Designing a nanobody against ribonuclease VapC

The target is the ribonuclease VapC from an Alphaproteobacteria bacterium. The site is a largely helical surface with adjoining loops, where hydrophobic side chains lie among charged ones.

Target sequence: MNGGTVIVIDASVAVKWVLDEEGSEAAFALRAQQLAAPELWFVEAASALWSTASRRQISAPEAEERLKLLRSSPVQSLPILDDLASALRIANELRHPIYNCLYIAAALRLDTEVITADRRFVVACKDHRTFKPRVKLLGA

Starting nanobody: QVQLQESGGGLVQPGGSLRLSCAASGSTIDVFLMGWYRQPPGKQREWVATIFSVDFIKYADSVKGRFAISRDNAKNTVYLQMNDLKPEDTAVYYCNATFQGLMSWGQGTQVTVSS

The predicted pose of the binder on its target:
């Protein structure tokens, strides 16, 4: 399995490595691939951990510990600035927030796909000829 | 950078047991997230188990209750105890180590469960 395709993921996938959620097996399977994400992914993962702790599904110290575990993740953080113009064009075309469109922009530049656990992100792309094949639901 | 070498694979009958070892060199493993994956014949590599500490161990559903992952940081080694083996457990088993974006794989060890 050496030298596999680079796959773009988002925070919704990465948090499944450190939380007990549906889809954790599929998320761990992706670690056999070379993984990348716009550097925003780590902030988004921290936000998800904070939200989980705010709902008392884990404690605040546990959220901090889980963030440390994510630092061991095999995700190459990609610079954002080179993709911003492309992300804005994509966001205008999809009428979708630019944050997710950064992931699409990175996937297009790397000639690969985004794997996400966020169904709304997948649905946003479902009717677009260019972007639909680039955004896949985890486990599909 | 850490180098990993698996051992302990072999041929076993259904219901049998094997213990896999993953010896690490070049770095201590105490800060690494360690895991086992397997690749069945003709299939994609699949996740088996992950350990960071005694308080953070995860297993794939197909192996829960039958497999136990452990680590011995003093020996710089990770183990996978496999009990009640089934034909579907036949695969090449790989050890994996990750830390801050660095990822290392062993060369694998073959486990064959035949009836």
């Amino acid at each position: 399995m050496n030298g596999g395709t680079v796959i773009v993921i988002d925070a919704s996938v990465a948090v499944k490595w450190v939380l007990d959620e549906e889809g954790s097996e599929a998320a761990f399977a992706l670690r056999a691939q070379q993984l990348a994400a716009p550097e925003l992914w780590f902030v988004e993962a921290a936000s998800a951990l904070w939200s989980t702790a705010s709902r008392r599904q884990i404690s605040a110290p546990e959220a901090e510990e889980r963030l440390k575990l994510l630092r061991s993740s095999p995700v190459q953080s990609l610079p954002i600035l080179d993709d911003l113009a492309s992300a804005l064009r994509i966001a205008n075309e999809l009428r979708h927030p630019i944050y997710n469109c950064l992931y699409i922009a990175a996937a297009l530049r790397l000639d690969t796909e985004v794997i996400t656990a966020d169904r709304r992100f997948v649905v946003a792309c479902k009717d677009h000829r260019t972007f639909k094949p680039r955004v896949k639901l985890l486990g599909a | 950078q850490v180098q990993l070498q698996e051992s302990g694979g072999g041929l076993v009958q259904p219901g049998g047991s094997l213990r896999l070892s993953c010896a690490a060199s070049g770095s201590t493993i105490d800060v690494f997230l360690m895991g086992w994956y397997r690749q069945p014949p003709g299939k994609q590599r699949e996740w088996v188990a992950t350990i960071f500490s005694v308080d953070f161990i995860k297993y794939a559903d197909s192996v829960k209750g039958r497999f136990a992952i452990s680590r011995d940081n003093a020996k710089n080694t990770v183990y996978l105890q496999m009990n009640d083996l089934k034909p579907e457990d036949t695969a090449v088993y790989y050890c994996n180590a990750t830390f801050q974006g660095l990822m290392s794989w062993g060369q694998g060890t073959q486990v064959t469960v035949s009836s």

Residues are numbered sequentially along each chain, not by an antibody scheme. At the start, the binder's framework meets target E25, F28 and A32, its CDR2 loop reaches target V18 to D20, F28 and L69, and CDR3 runs along target R71 to P74. All structures and effects on binding described here are computed predictions, not laboratory measurements. Each trial modifies the best design so far, called the parent.

1. The substitution is T to I at position 50 in CDR2, where the threonine rests against target F28. The variant is predicted to perform worse than the parent and is dropped. It has no reliable modelled pose, so contacts cannot explain the loss.

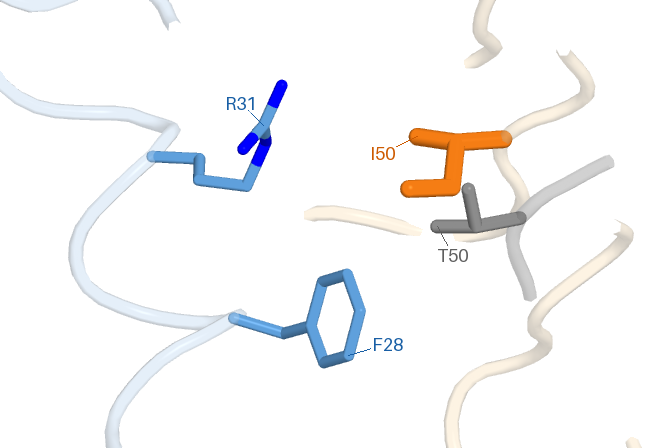
T to I at position 50 near target F28 and R31, with the old side chain gray, the new one orange and target residues blue. In every panel, a dashed line is a polar contact in that particular model; the text goes by what most predictions agree on, which may be fewer bonds.

2. This trial pairs K to R at position 58 in CDR2 with Q to E at position 100 in CDR3. Binder K58 hydrogen-bonds to the target L19 backbone, forms a salt bridge with D20 and touches F28, while binder Q100 pairs backbones with target R71. The variant should bind about as avidly as the parent, which stays. The arginine keeps the D20 and F28 contacts and moves its hydrogen bond to the target W17 backbone, plausibly a like-for-like exchange. The glutamate finds no lasting partner.

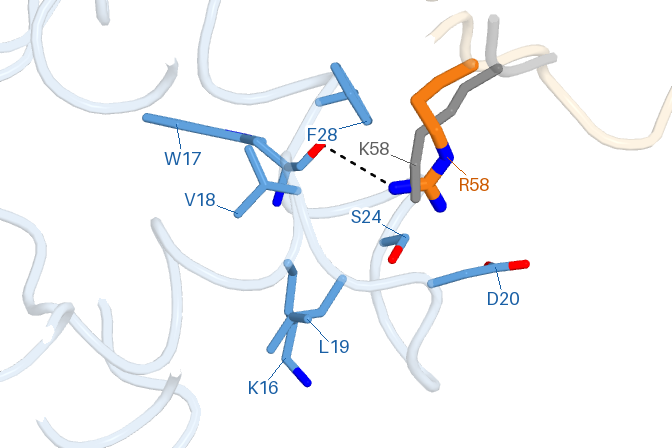
K to R at position 58, with target W17, L19, D20 and F28.

3. K to F at position 58 accompanies T to N at position 98 in CDR3. The lysine engages target L19, D20 and F28, and the threonine lies against target P74. The predicted hold is looser, and the parent stays. No dependable pose emerges, and neither substitution can be blamed alone.

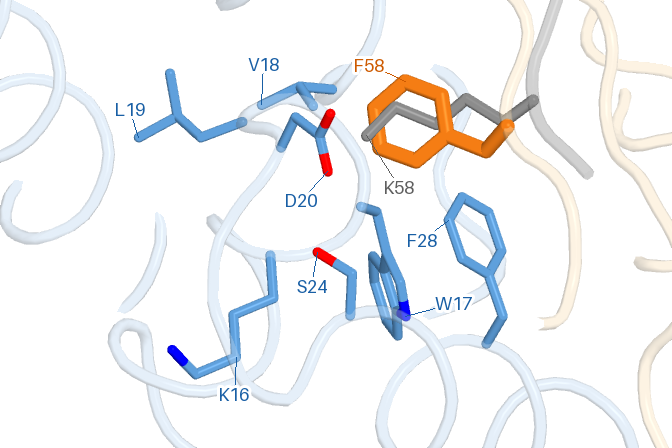
K to F at position 58, with target L19, D20 and F28.

4. K to R at position 58, beside target L19, D20 and F28, now comes with L to S at position 102, a CDR3 residue without a stable contact. The variant is predicted to perform better and becomes the parent. Binder R58 retains only target F28, S102 stays unengaged, and binder M103 gains target R31. These contacts do not clearly explain the gain or assign it to either substitution.

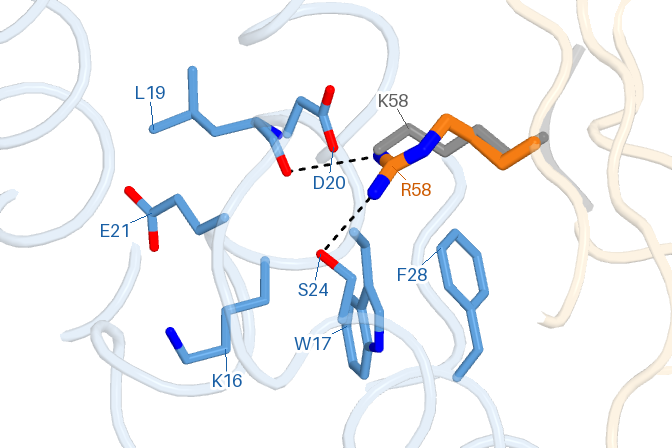
K to R at position 58, with target L19, D20 and F28.

5. The substitutions are R to W at position 58, G to Y at position 101 and M to W at position 103. The arginine touches target F28; in CDR3, the glycine skims target S72 to P74 and the methionine contacts R31 and P74. This binder should bind far less avidly than the parent and is discarded. Its placement is uncertain, though so much added aromatic bulk may crowd the interface.

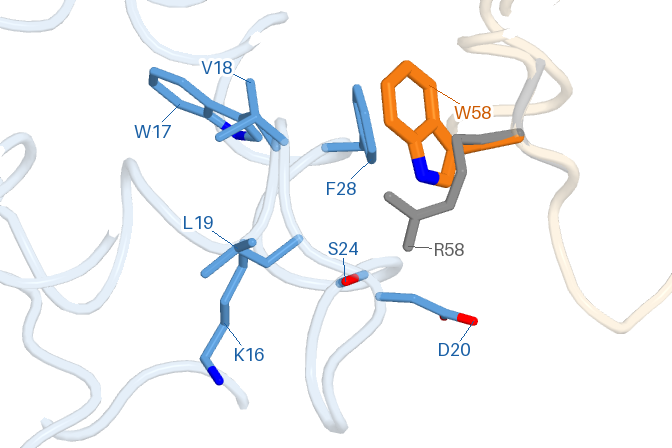
R to W at position 58 near target D20 and F28, with the variant laid onto the parent's pose.

6. L to I at position 33 in CDR1 joins T to P at position 50 and F to I at position 99 in CDR3. The old residues respectively graze target R31, rest on F28 and graze S72. The predicted hold is far looser, so the parent stays. There is no trustworthy pose to inspect. Proline may disturb the binder's backbone, but its effect is not isolated.

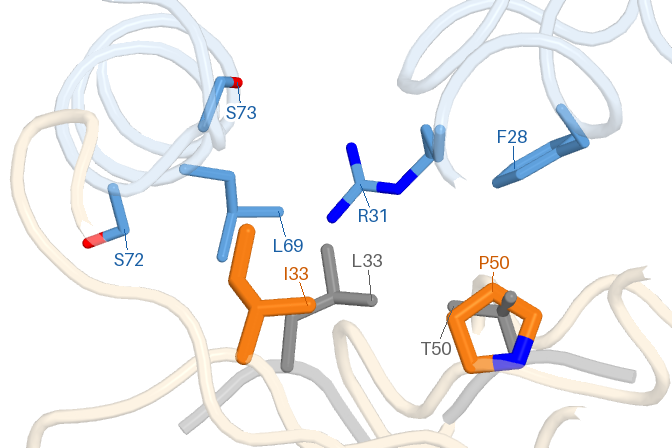
L to I at position 33 and T to P at position 50, with target F28, R31 and S72.

7. F to W at position 56 enlarges a CDR2 ring that sits on target V18 and L69. The variant is predicted to perform worse and is not kept. The tryptophan adds target R66, and binder L33 and Y37 gain packing, but Y37 loses its hydrogen bond to the target F28 backbone and binder M103 leaves target R31. The larger ring may shift how this parent sits.

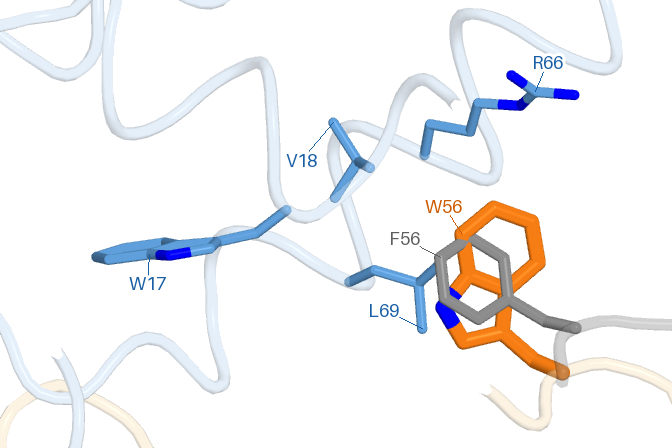
F to W at position 56, with target V18, R66 and L69.

8. L to T at position 33 replaces a leucine that only brushes target R31. The variant should bind more avidly and becomes the parent. The threonine hydrogen-bonds to target S72, while binder F52 gains target V18 and F28, and binder F56 gains target R66. A smaller, hydroxyl-bearing side chain probably suits this polar spot and lets the CDR2 rings settle closer.

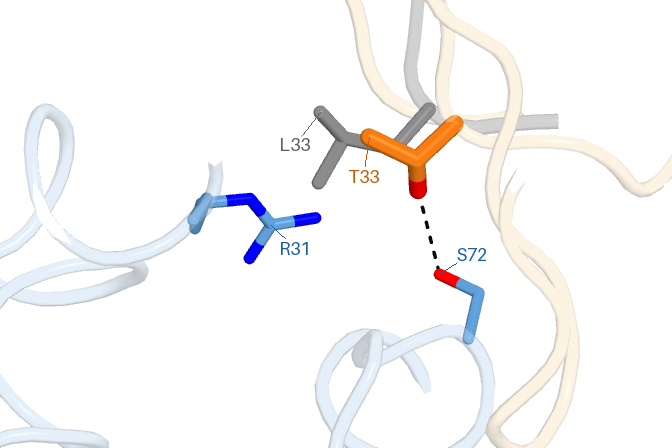
L to T at position 33, with target R31 and S72.

9. F to T at position 56 comes with G to V at position 101. The phenylalanine covers target V18, R66 and L69, and the glycine pairs backbones with target S73. The modelled hold is looser, and both are dropped. The threonine hardly reaches L69, the valine meets target Q76, and binder T33, T98 and Q100 lose hydrogen bonds to target R71 or S72. Lost hydrophobic cover, a displaced CDR3 or both could be responsible.

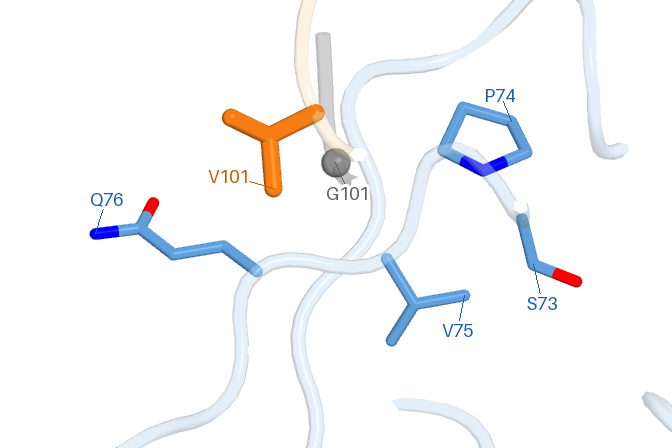
G to V at position 101, with target S73, P74 and Q76.

10. T to S at position 33 removes a methyl group from the residue that hydrogen-bonds to target S72. The variant is predicted to perform better and becomes the parent. The bond persists, so the contacts show no cause; perhaps serine places the same hydroxyl with less crowding.

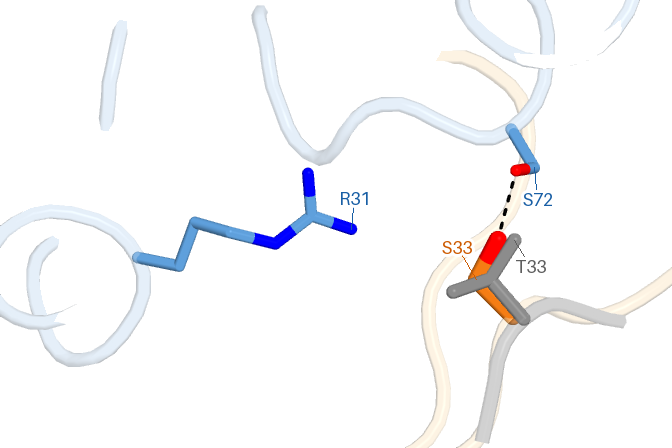
T to S at position 33, with target R31 and S72.

11. F to L at position 56 replaces the ring over target V18, R66 and L69 with an aliphatic side chain. This binder should bind less avidly than the parent and is set aside. Leucine keeps R66 and L69 but loses V18, although binder V54 picks up target E65 and L69. Leucine seems too small to span the patch.

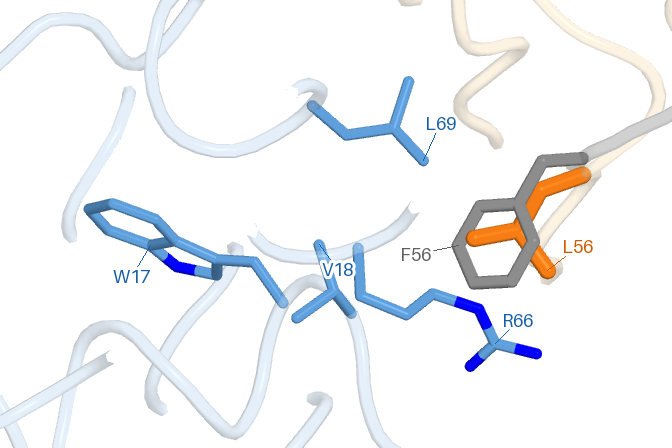
F to L at position 56, with target V18, R66 and L69.

12. R to N at position 58 replaces an arginine that lies on target F28, near the like charge of target R66. The predicted hold is far looser, so arginine stays. Asparagine still touches F28 and removes the close like charge, leaving the loss unexplained by contacts. Length, or positive charge in the vicinity of target D20, may matter.

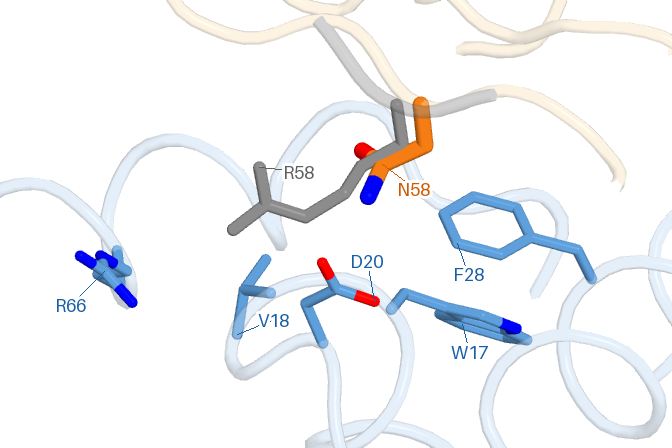
R to N at position 58, with target D20, F28 and R66.

13. This trial combines F to M at position 56, T to F at position 98 and G to R at position 101. On the target, the phenylalanine covers V18, R66 and L69, the threonine touches P74 and hydrogen-bonds to R31 and the S72 backbone, and the glycine bonds to S73. The variant is predicted to perform far worse and is discarded. Methionine keeps only V18, the new phenylalanine lies along S72 to P74 without hydrogen bonds, and arginine makes only glancing contacts. Losses in both loops probably contribute.

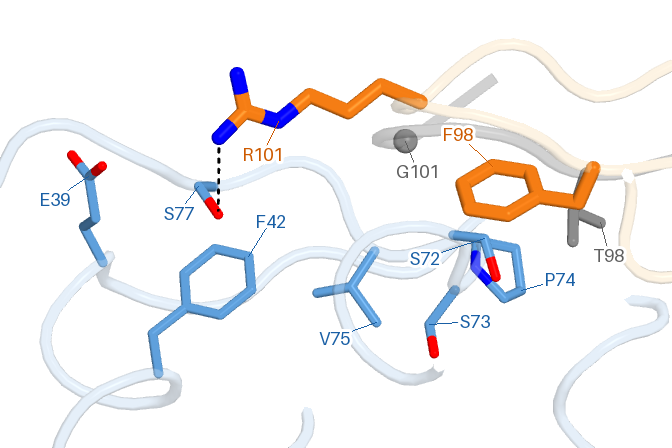
G to R at position 101 and T to F at position 98, with target F42, S72, S73 and P74.

14. The substitutions are F to W at position 56, T to A at position 98 and Q to E at position 100. On the target, the phenylalanine covers V18, R66 and L69, the threonine engages R31, S72 and P74, and the glutamine bonds to the R71 backbone. The variant should bind more avidly and becomes the parent. Tryptophan adds target L19 and a hydrogen bond to the W17 backbone, and alanine fits against target S73 and P74. Glutamate forms a salt bridge with target R71 and pairs backbones with R71 and S73. Since this tryptophan fares worse in trial 7 and this glutamate is unengaged in trial 2, the benefit probably depends on context.

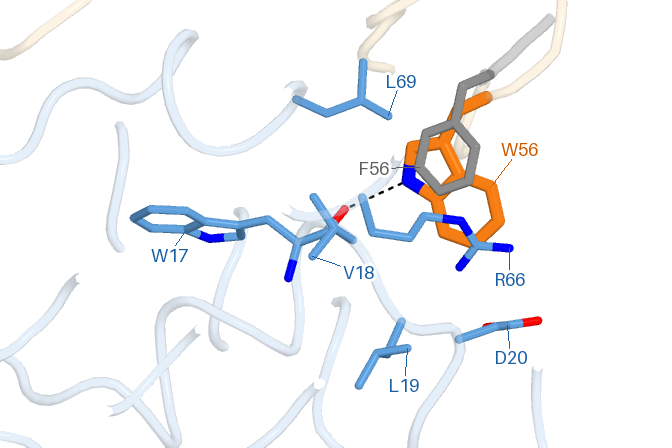
F to W at position 56, with target W17, V18, L19, R66 and L69.

15. E to K at position 100 reverses the charge that pairs with target R71. The predicted hold is far looser, and glutamate stays. Lysine gives up target R71 and S73 for S72, while binder V31 and S33 lose their bonds to that serine. Repulsion from R71 likely displaces CDR3 and unsettles CDR1.

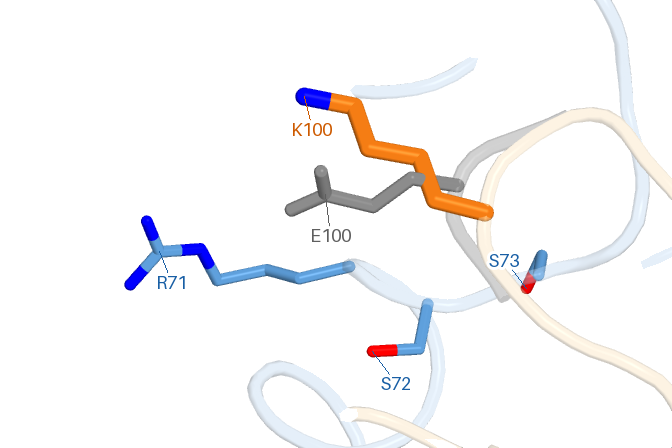
E to K at position 100, with target R71, S72 and S73.

16. T to F at position 50 joins F to H at position 52 and G to F at position 101. The threonine touches target F28, the phenylalanine covers target W17, F28 and L69, and the glycine bonds to target S73. The variant is predicted to perform far worse and is dropped. Binder F50 adds target R31, H52 trades target W17 and F28 for a hydrogen bond to S72, and binder F101 moves to target V75 through S77. Weaker hydrophobic packing and lost backbone pairing are plausible causes that cannot be separated here.

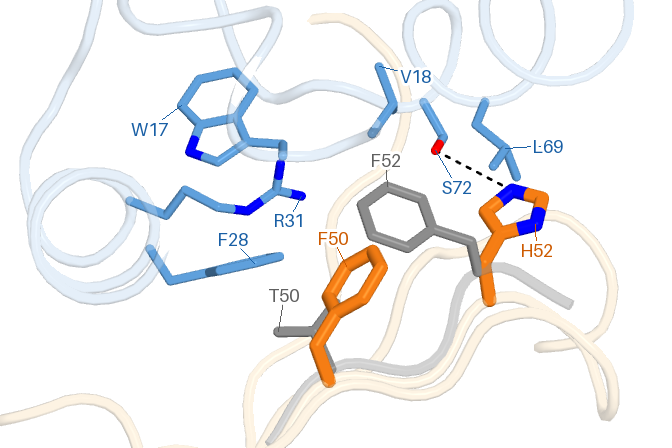
F to H at position 52 and T to F at position 50, with target W17, F28, L69 and S72.

The best design comes from trial 14 and is predicted to bind far better than the start. It carries S33, W56, R58, A98, E100 and S102.

Final nanobody: QVQLQESGGGLVQPGGSLRLSCAASGSTIDVFSMGWYRQPPGKQREWVATIFSVDWIRYADSVKGRFAISRDNAKNTVYLQMNDLKPEDTAVYYCNAAFEGSMSWGQGTQVTVSS

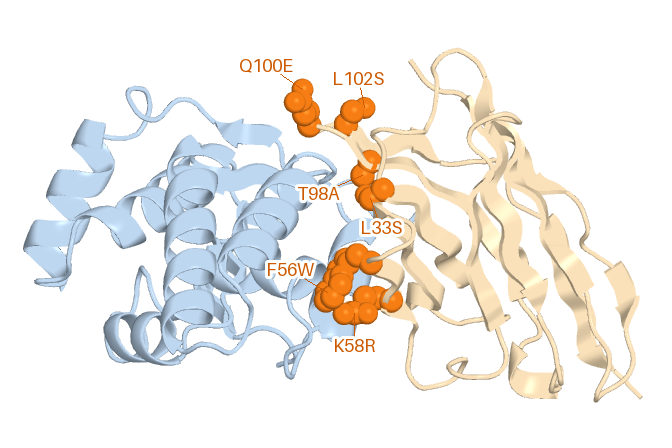
The final complex, with the target pale blue, the binder pale orange and side chains that differ from the start as orange spheres.

The predictions favor aromatic cover of the target's hydrophobic patch at W17, V18, F28 and L69, supplied by binder F52 and a ring at position 56, with tryptophan there favored only in combination with A98 and E100. Beside target F28 they favor binder T50 and a long, positive side chain at position 58. Binder framework residues Y37, W47 and W105 cover the target helix from E25 to A32.

Along target R71 to P74, the predictions favor a close fit and backbone hydrogen bonds: a small hydroxyl side chain at binder position 33, a small residue at 98, glutamate at 100 facing target R71, and glycine at 101. They disfavor isoleucine at 50, leucine at 56, asparagine at 58 and lysine at 100. Added bulk at 98 or 101 also looks best avoided, although that evidence comes only from combined substitutions.